Side-chain swaps in a minibinder for a WXG100 protein

The target was a WXG100 family type VII secretion target from unclassified Lachnospiraceae.

Target sequence: MSQFNVTTGTLRNKLQELQKDCKQLENKKQELEREEKALSAKWDGKAKAAFDANFQKDIQKIQQFITGIHEYEKALEKIIAAYEQAEAHNIATAAH

Starting minibinder: EEEEEEEEEEEIDERPKKPARKMGEAFRKAGKKFKKADAALDSGDDEDDEEPLIEFIDILKEIIKILEELVEEIKAVIAKLQ

In silico complex, binder last:
């Protein structure tokens, strides 16, 4: 099968999309934390306590997920940079 | 197997819990896709394969939408407590 038209530019665009979505996720996490604090100040009862416990677990999962995304971004950056170096060599010799 | 859907009926009167259950399901799906994408990266064979990355990004966007739903549910509860 010939090239599937996957270029380093296409991979770089996907990395940028991932980075943007990760920032949105961080922003939503912060918004959730603020809204939960506002709710906690006004809401009492046993149902609240159960909700808060589950919320804290979910916040921890979101934080771990964001950390994993950042590690994945770093790995992708290294791979894409290597492809960009190889692509520059290929442009100098032949068709791309 | 999974019985998370059966739990939804027991907690119907707690609105913020419905998005939280959807979020748990989305994280599990994202974890599977993340592991596939990470394995494809580590393999490094002739698989400069974008599909796991695209699928992971799609799951991430789904998680963001679920978080938006949870924010809206919390705001609705706050409004009722005034």
């Amino acid at each position: 099968m010939s090239q599937f038209n996957v270029t380093t530019g296409t991979l770089r665009n996907k990395l940028q999309e991932l980075q943007k979505d990760c920032k949105q996720l961080e922003n939503k996490k912060q918004e959730l934390e603020r809204e939960e604090k506002a709710l906690s100040a006004k809401w009492d009862g046993k149902a609240k306590a159960a909700f808060d416990a589950n919320f804290q677990k979910d916040i921890q999962k979101i934080q771990q997920f964001i950390t994993g995304i950042h590690e994945y971004e770093k790995a992708l950056e290294k791979i894409i940079a290597a492809y960009e170096q190889a692509e520059a060599h290929n442009i100098a010799t032949a068709a791309h | 197997e999974e019985e998370e859907e059966e739990e939804e009926e027991e907690e119907i009167d707690e609105r913020p819990k419905k998005p939280a259950r959807k979020m748990g399901e989305a994280f599990r799906k994202a974890g599977k896709k993340f592991k596939k994408a990470d394995a494809a990266l580590d393999s490094g064979d002739d698989e400069d394969d974008e599909e796991p990355l695209i699928e992971f990004i799609d799951i991430l966007k789904e998680i963001i939408k679920i978080l938006e739903e949870l924010v809206e549910e919390i705001k609705a509860v706050i409004a009722k407590l005034q």

All structures and binding outcomes described here were predicted by computer, and none was measured in an experiment.

The first variant combined Asp48Gln in a binder loop with Glu68Asp in the second helix, and computed binding stayed about level. Glu68 had rested against the target's Lys28, and the shorter aspartate formed a salt bridge with it. Position 48 only grazed the target either way. The starting sequence remained the working design.

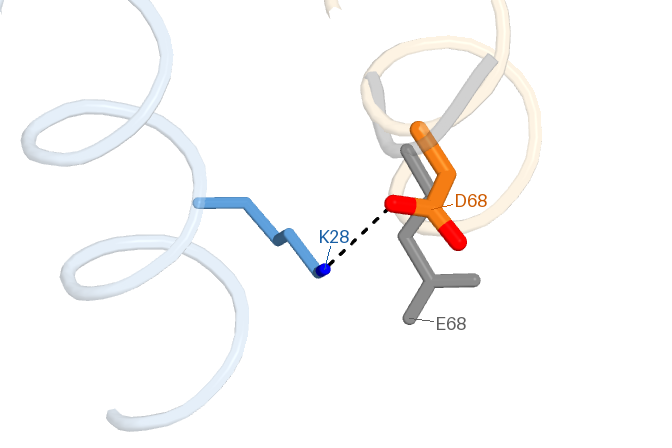
Glu68Asp beside the target's Lys28, with the old side chain in gray, the new one in orange and the target in blue. In every panel, a dashed line is a polar contact in that particular model; a bond that most other predictions lack is treated as absent in the text.

Val71Thr, in the second helix, made no real difference in silico. Valine had touched the target's Glu31 and Leu32, whereas threonine, similar in shape but more polar, kept only Glu31. That contact with Leu32 seemed dispensable, but the swap was not kept.

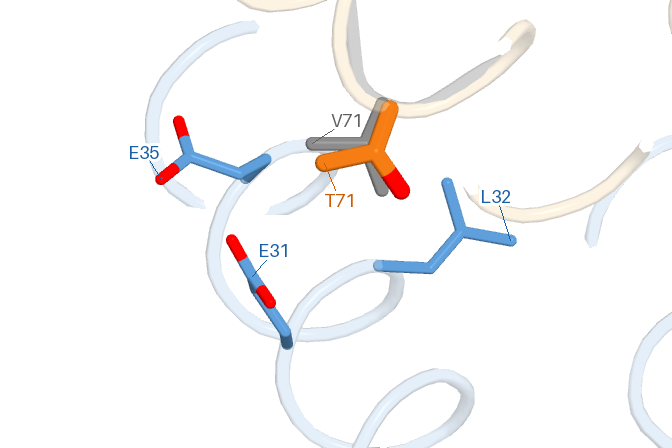
Val71Thr with the target's Glu31, Leu32 and Glu35.

Glu50Gln, Leu53Pro and Ile54Val together gave a poorer predicted binder. The original residues, where the loop entered the second helix, had covered the target's Thr10, Leu11, Lys14 and Leu76. The variant could not be placed reliably, so its contacts were unknown. Proline was a plausible culprit, since it can disrupt a helix and lacks leucine's reach.

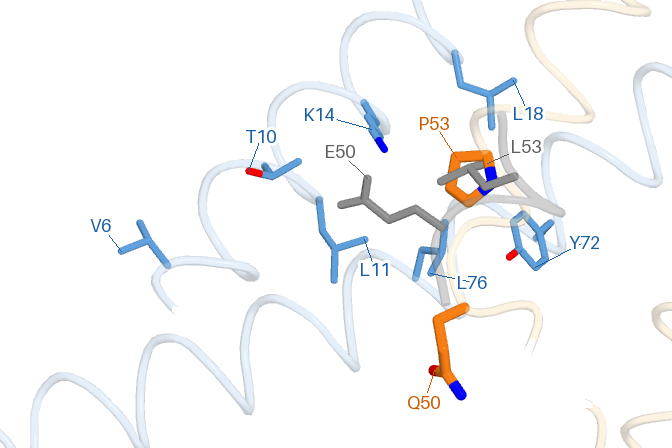
Leu53Pro and Glu50Gln among target residues including Thr10, Leu11, Lys14 and Leu76.

With Ala37Gln, Ile64Leu and Gln82Arg, predicted binding was essentially unchanged. In the first helix, Gln37 met the target's Tyr72 as alanine had. In the second, Leu64 stayed on the target's Leu25 while trading Asp21 for Gln24 and Lys28, and the binder's terminal residue remained peripheral. The contacts seemed to have been reshuffled without net benefit.

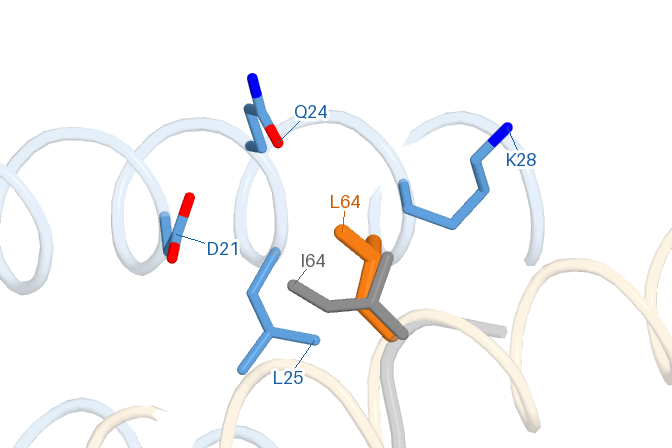
Ile64Leu with the target's Asp21, Gln24, Leu25 and Lys28.

Leu60Arg and Ile74Leu, both in the second helix, sent computed binding sharply down. Leu60 had lain against the target's Asp21 and Ile69, and Ile74 against its Glu35, Leu39 and Phe51. No dependable structure emerged for the new complex. Forcing a charge into a partly nonpolar site may have been costly, though neither swap was tried alone.

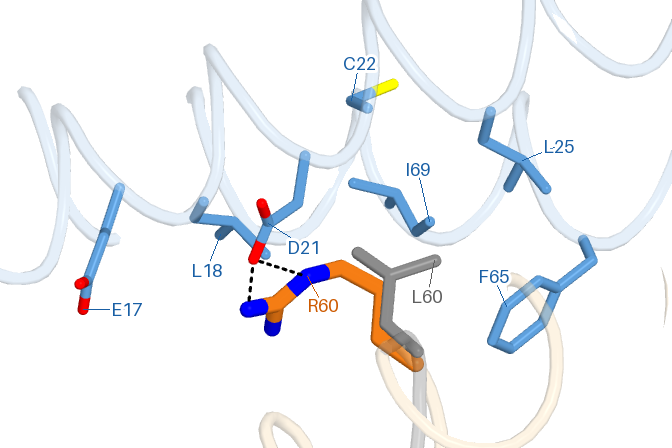
Leu60Arg among target residues including Leu18, Asp21, Leu25, Phe65 and Ile69.

A variant carrying Glu14Ala, Lys17Gly and Glu50Asp roughly matched the working design in silico. In the first helix, Glu14 had only skimmed the target, and neither Ala14 nor Gly17 held a contact. In the loop, the shorter Asp50 let go of the target's Thr10 and Leu11, suggesting that those contacts had contributed little.

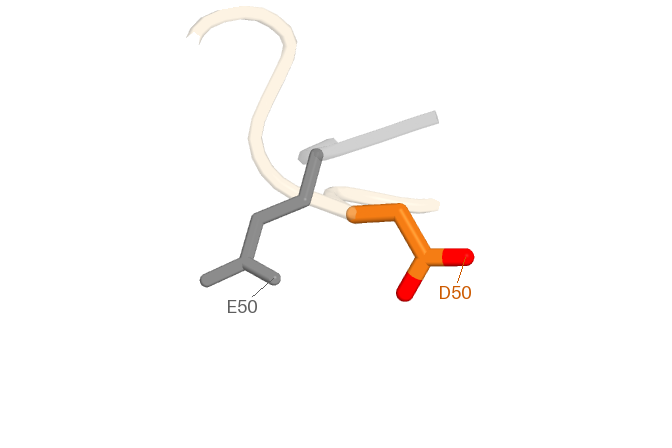
Glu50Asp, with the old binder overlaid on the new pose and no target residue near enough to draw.

Ile54Val on its own left computed binding about where it was. One carbon shorter, valine merely brushed the target's Lys14, on which isoleucine had rested. This tolerance, with that of Glu50Asp, strengthened the suspicion that proline had caused the earlier loss in this region.

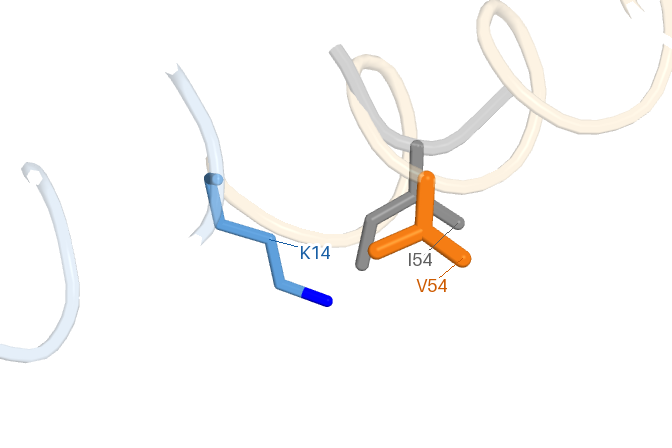
Ile54Val next to the target's Lys14.

Asp48Lys reversed a charge in the loop and yielded neither a better nor a poorer predicted binder. A glancing contact with the target's Tyr83 gave way to an equally faint one with Val6. Acid, amide and base had now all fared alike at this marginal position.

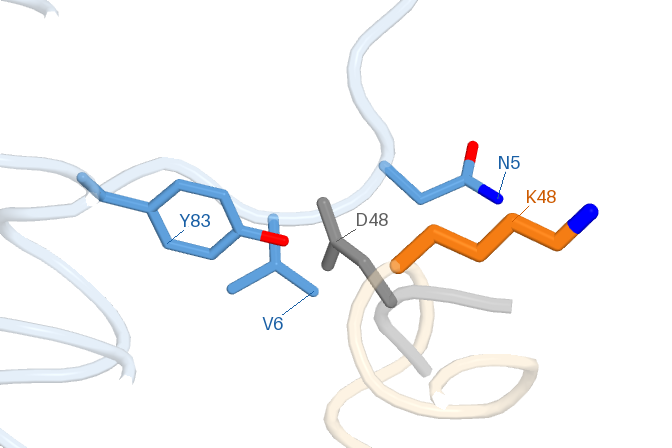
Asp48Lys with the target's Asn5, Val6 and Tyr83.

Next came Phe34Tyr, Ile63Leu and Leu81Lys, and predicted binding held steady. Tyr34, in the first helix, kept the target's Gly68 and Tyr72 and added a hydrogen bond to the Gly68 backbone. Leu63 still met the target's Phe65, while Lys81, near the binder's end, kept the target's Trp43 but lost Lys42. The hydrogen bond either added little or was offset.

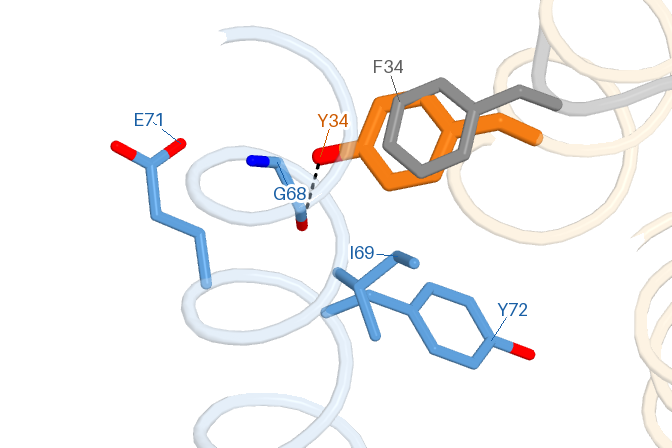
Phe34Tyr with the target's Gly68, Ile69, Glu71 and Tyr72.

Ile57Ala, Lys61Asn and Glu68Tyr, all in the second helix, performed on a par with the working design in silico. Alanine gave up most of isoleucine's contact with the target's Lys14, Glu17 and Leu18, asparagine lost the salt bridge to Glu17, and tyrosine replaced glutamate against Lys28. The contacts did not explain why these losses cost so little. The working design was still the starting sequence.

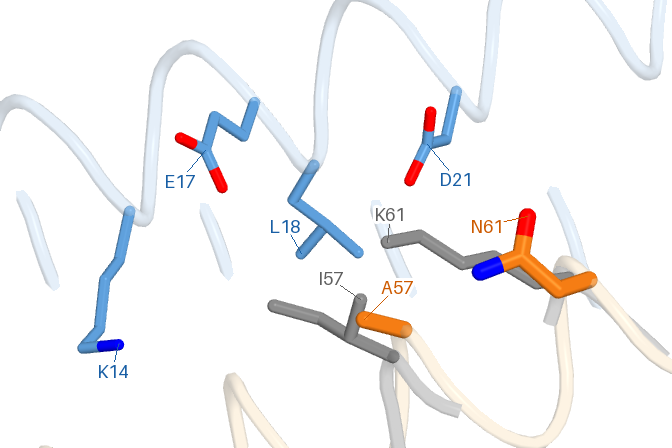
Ile57Ala and Lys61Asn with the target's Lys14, Glu17, Leu18 and Asp21.

Ile63Tyr with Val77Phe was predicted to boost binding greatly. Both swaps put aromatic rings on the second helix. Position 63 kept the target's Phe65 and now also reached Leu25, while position 77 kept the target's Leu39 and added Trp43. Elsewhere, the binder's Lys61 gained a salt bridge to the target's Asp21. The larger rings probably covered nonpolar surface that the smaller side chains had left open, though the credit could not be divided between them. Both entered the working design.

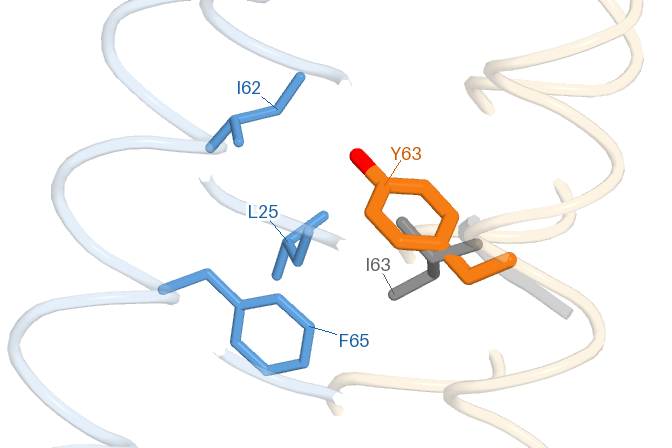
Ile63Tyr with the target's Leu25, Ile62 and Phe65.

Pairing Ala30Asp with Leu70Ile produced a much poorer predicted binder. Ala30, in the first helix, had sat against the target's Phe65, but aspartate found no stable partner. Position 70 touched the target's Leu32 before and after. A charge beside a nonpolar ring seemed the likelier problem, although isoleucine's different branching could also have mattered.

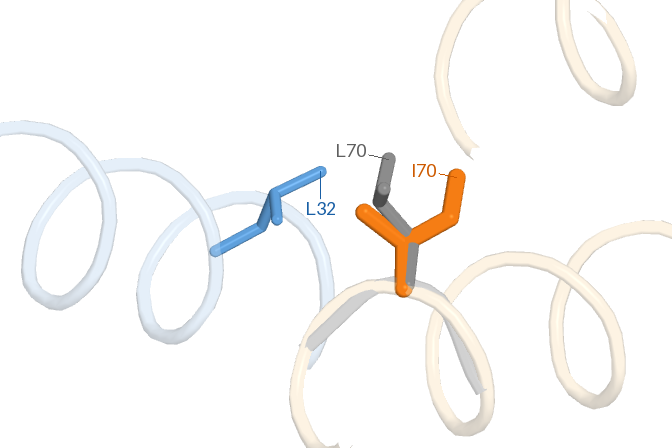
Leu70Ile beside the target's Leu32.

The variant with Ala30Phe and Glu68Leu underperformed in silico. The binder shifted, and Phe30 only grazed the target's Tyr72 instead of resting on Phe65. Leu68 lay across the target's Gln24, Leu25 and Lys28 but could not keep the salt bridge that Glu68 now made with Lys28. Since position 68 had earlier tolerated an uncharged tyrosine, bulk at position 30 was the stronger suspect.

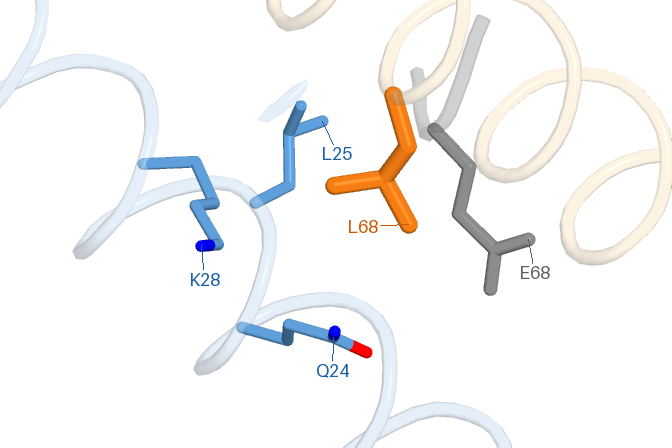
Glu68Leu with the target's Gln24, Leu25 and Lys28, the old binder overlaid on the new pose.

With Glu14Lys alone, computed binding went down. Glutamate had lightly touched the target's Trp43, and lysine made no lasting contact. Alanine had lost that touch without apparent harm in an earlier variant, so the contacts did not account for the drop. The added positive charge may have played a part.

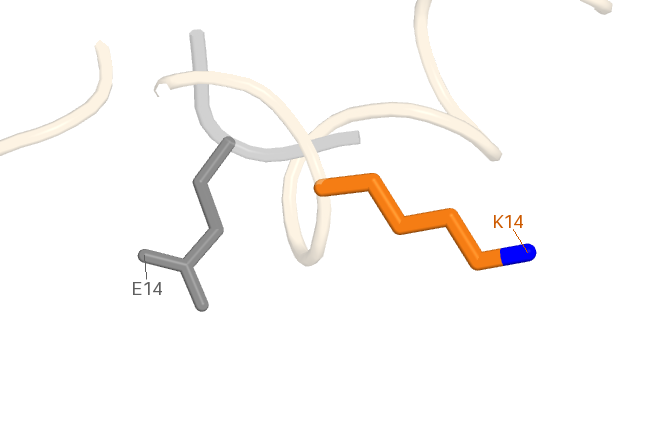
Glu14Lys, with the old binder superimposed on the new pose and no target residue within drawing range.

Ala37Trp, in the first helix, outperformed the working design in silico. Alanine had touched the target's Tyr72, whereas tryptophan reached Leu11 and Ile79 and formed a hydrogen bond with Tyr83. Its broad ring and NH group apparently suited this patch, which glutamine had not reached earlier. The binder also resettled: its Glu9 and Ile12 took over the target's Phe51 from its Arg15 and Pro16, so some of the gain may have arisen far from the swap. Trp37 was carried forward.

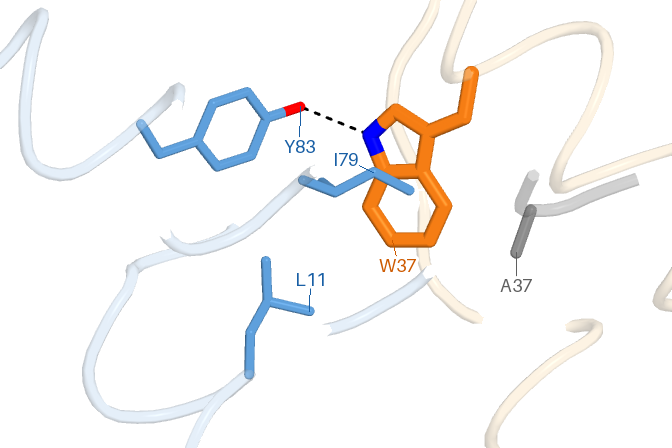
Ala37Trp with the target's Leu11, Ile79 and Tyr83, the old binder overlaid on the new pose.

Glu1Ser, Glu9Ile and Gly24Phe came together, and computed binding went up. Position 1 stayed clear of the target. In the first helix, Ile9 met the target's Trp43 and Phe51 as glutamate had, but offered those rings a wholly nonpolar surface. Phe24 settled against the target's Phe65, which glycine had scarcely reached, and replacing glycine may also have steadied the helix. Either helix swap could have driven the gain, and all three joined the working design.

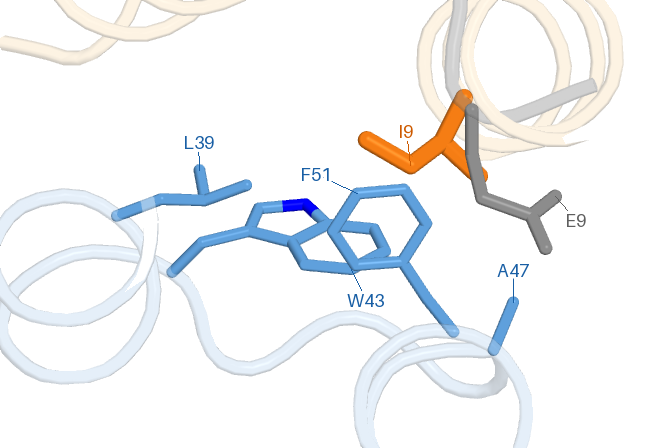
Glu9Ile with the target's Leu39, Trp43, Ala47 and Phe51.

Asp45Phe, in the loop, was predicted to diminish binding severely. Aspartate had made no consistent contact, while phenylalanine lay on the target's Leu11 and Ile79, with a backbone hydrogen bond to Tyr83. These were already the partners of the binder's Trp37. The pose moved, and the binder's Ile9 lost the target's Trp43 and Phe51, while its Glu5 lost a hydrogen bond to Trp43. Competition for one patch may have pried the far end loose. The swap was dropped.

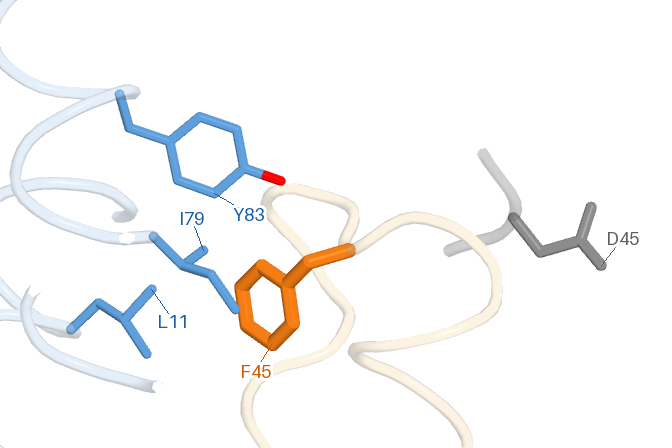
Asp45Phe with the target's Leu11, Ile79 and Tyr83, the old binder overlaid on the new pose.

The best design overall carried Glu1Ser, Glu9Ile, Gly24Phe, Ala37Trp, Ile63Tyr and Val77Phe. It was a far better predicted binder than the start, with a confidently modelled interface.

Final sequence: SEEEEEEEIEEIDERPKKPARKMFEAFRKAGKKFKKWDAALDSGDDEDDEEPLIEFIDILKEYIKILEELVEEIKAFIAKLQ

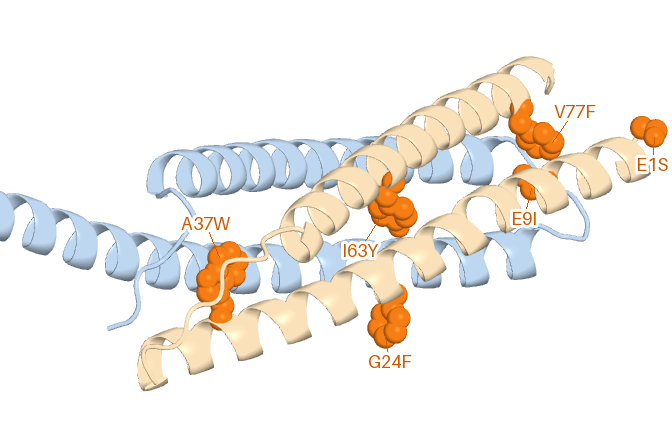
The final complex, with the target in pale blue, the binder in pale orange and side chains that differ from the start as orange spheres.

The predictions favored large nonpolar side chains spread over three target patches. At one end, the binder's Ile9 and Phe77 covered the target's Leu39, Trp43 and Phe51. In the middle, aromatic rings at binder positions 24 and 63 met the target's Phe65, with Tyr63 extending to Leu25. At the other end, the binder's Trp37 engaged the target's Leu11, Ile79 and Tyr83, the only gain traced to a single swap. Nonpolar binder residues such as Phe27, Phe34, Leu53, Phe56, Leu60, Leu67 and Ile74 filled out the interface. Beside them, Lys61 paired with the target's Glu17 and Asp21, though it had seemed replaceable earlier.

The predictions also favored avoiding proline at binder position 53, arginine at 60 and charge or bulk at 30, all inferred from combined swaps, as well as lysine at 14. In the loop, polar exchanges at 48 and 50 appeared to matter little, but a second ring on the patch held by Trp37, placed at position 45, came at a heavy cost in predicted binding.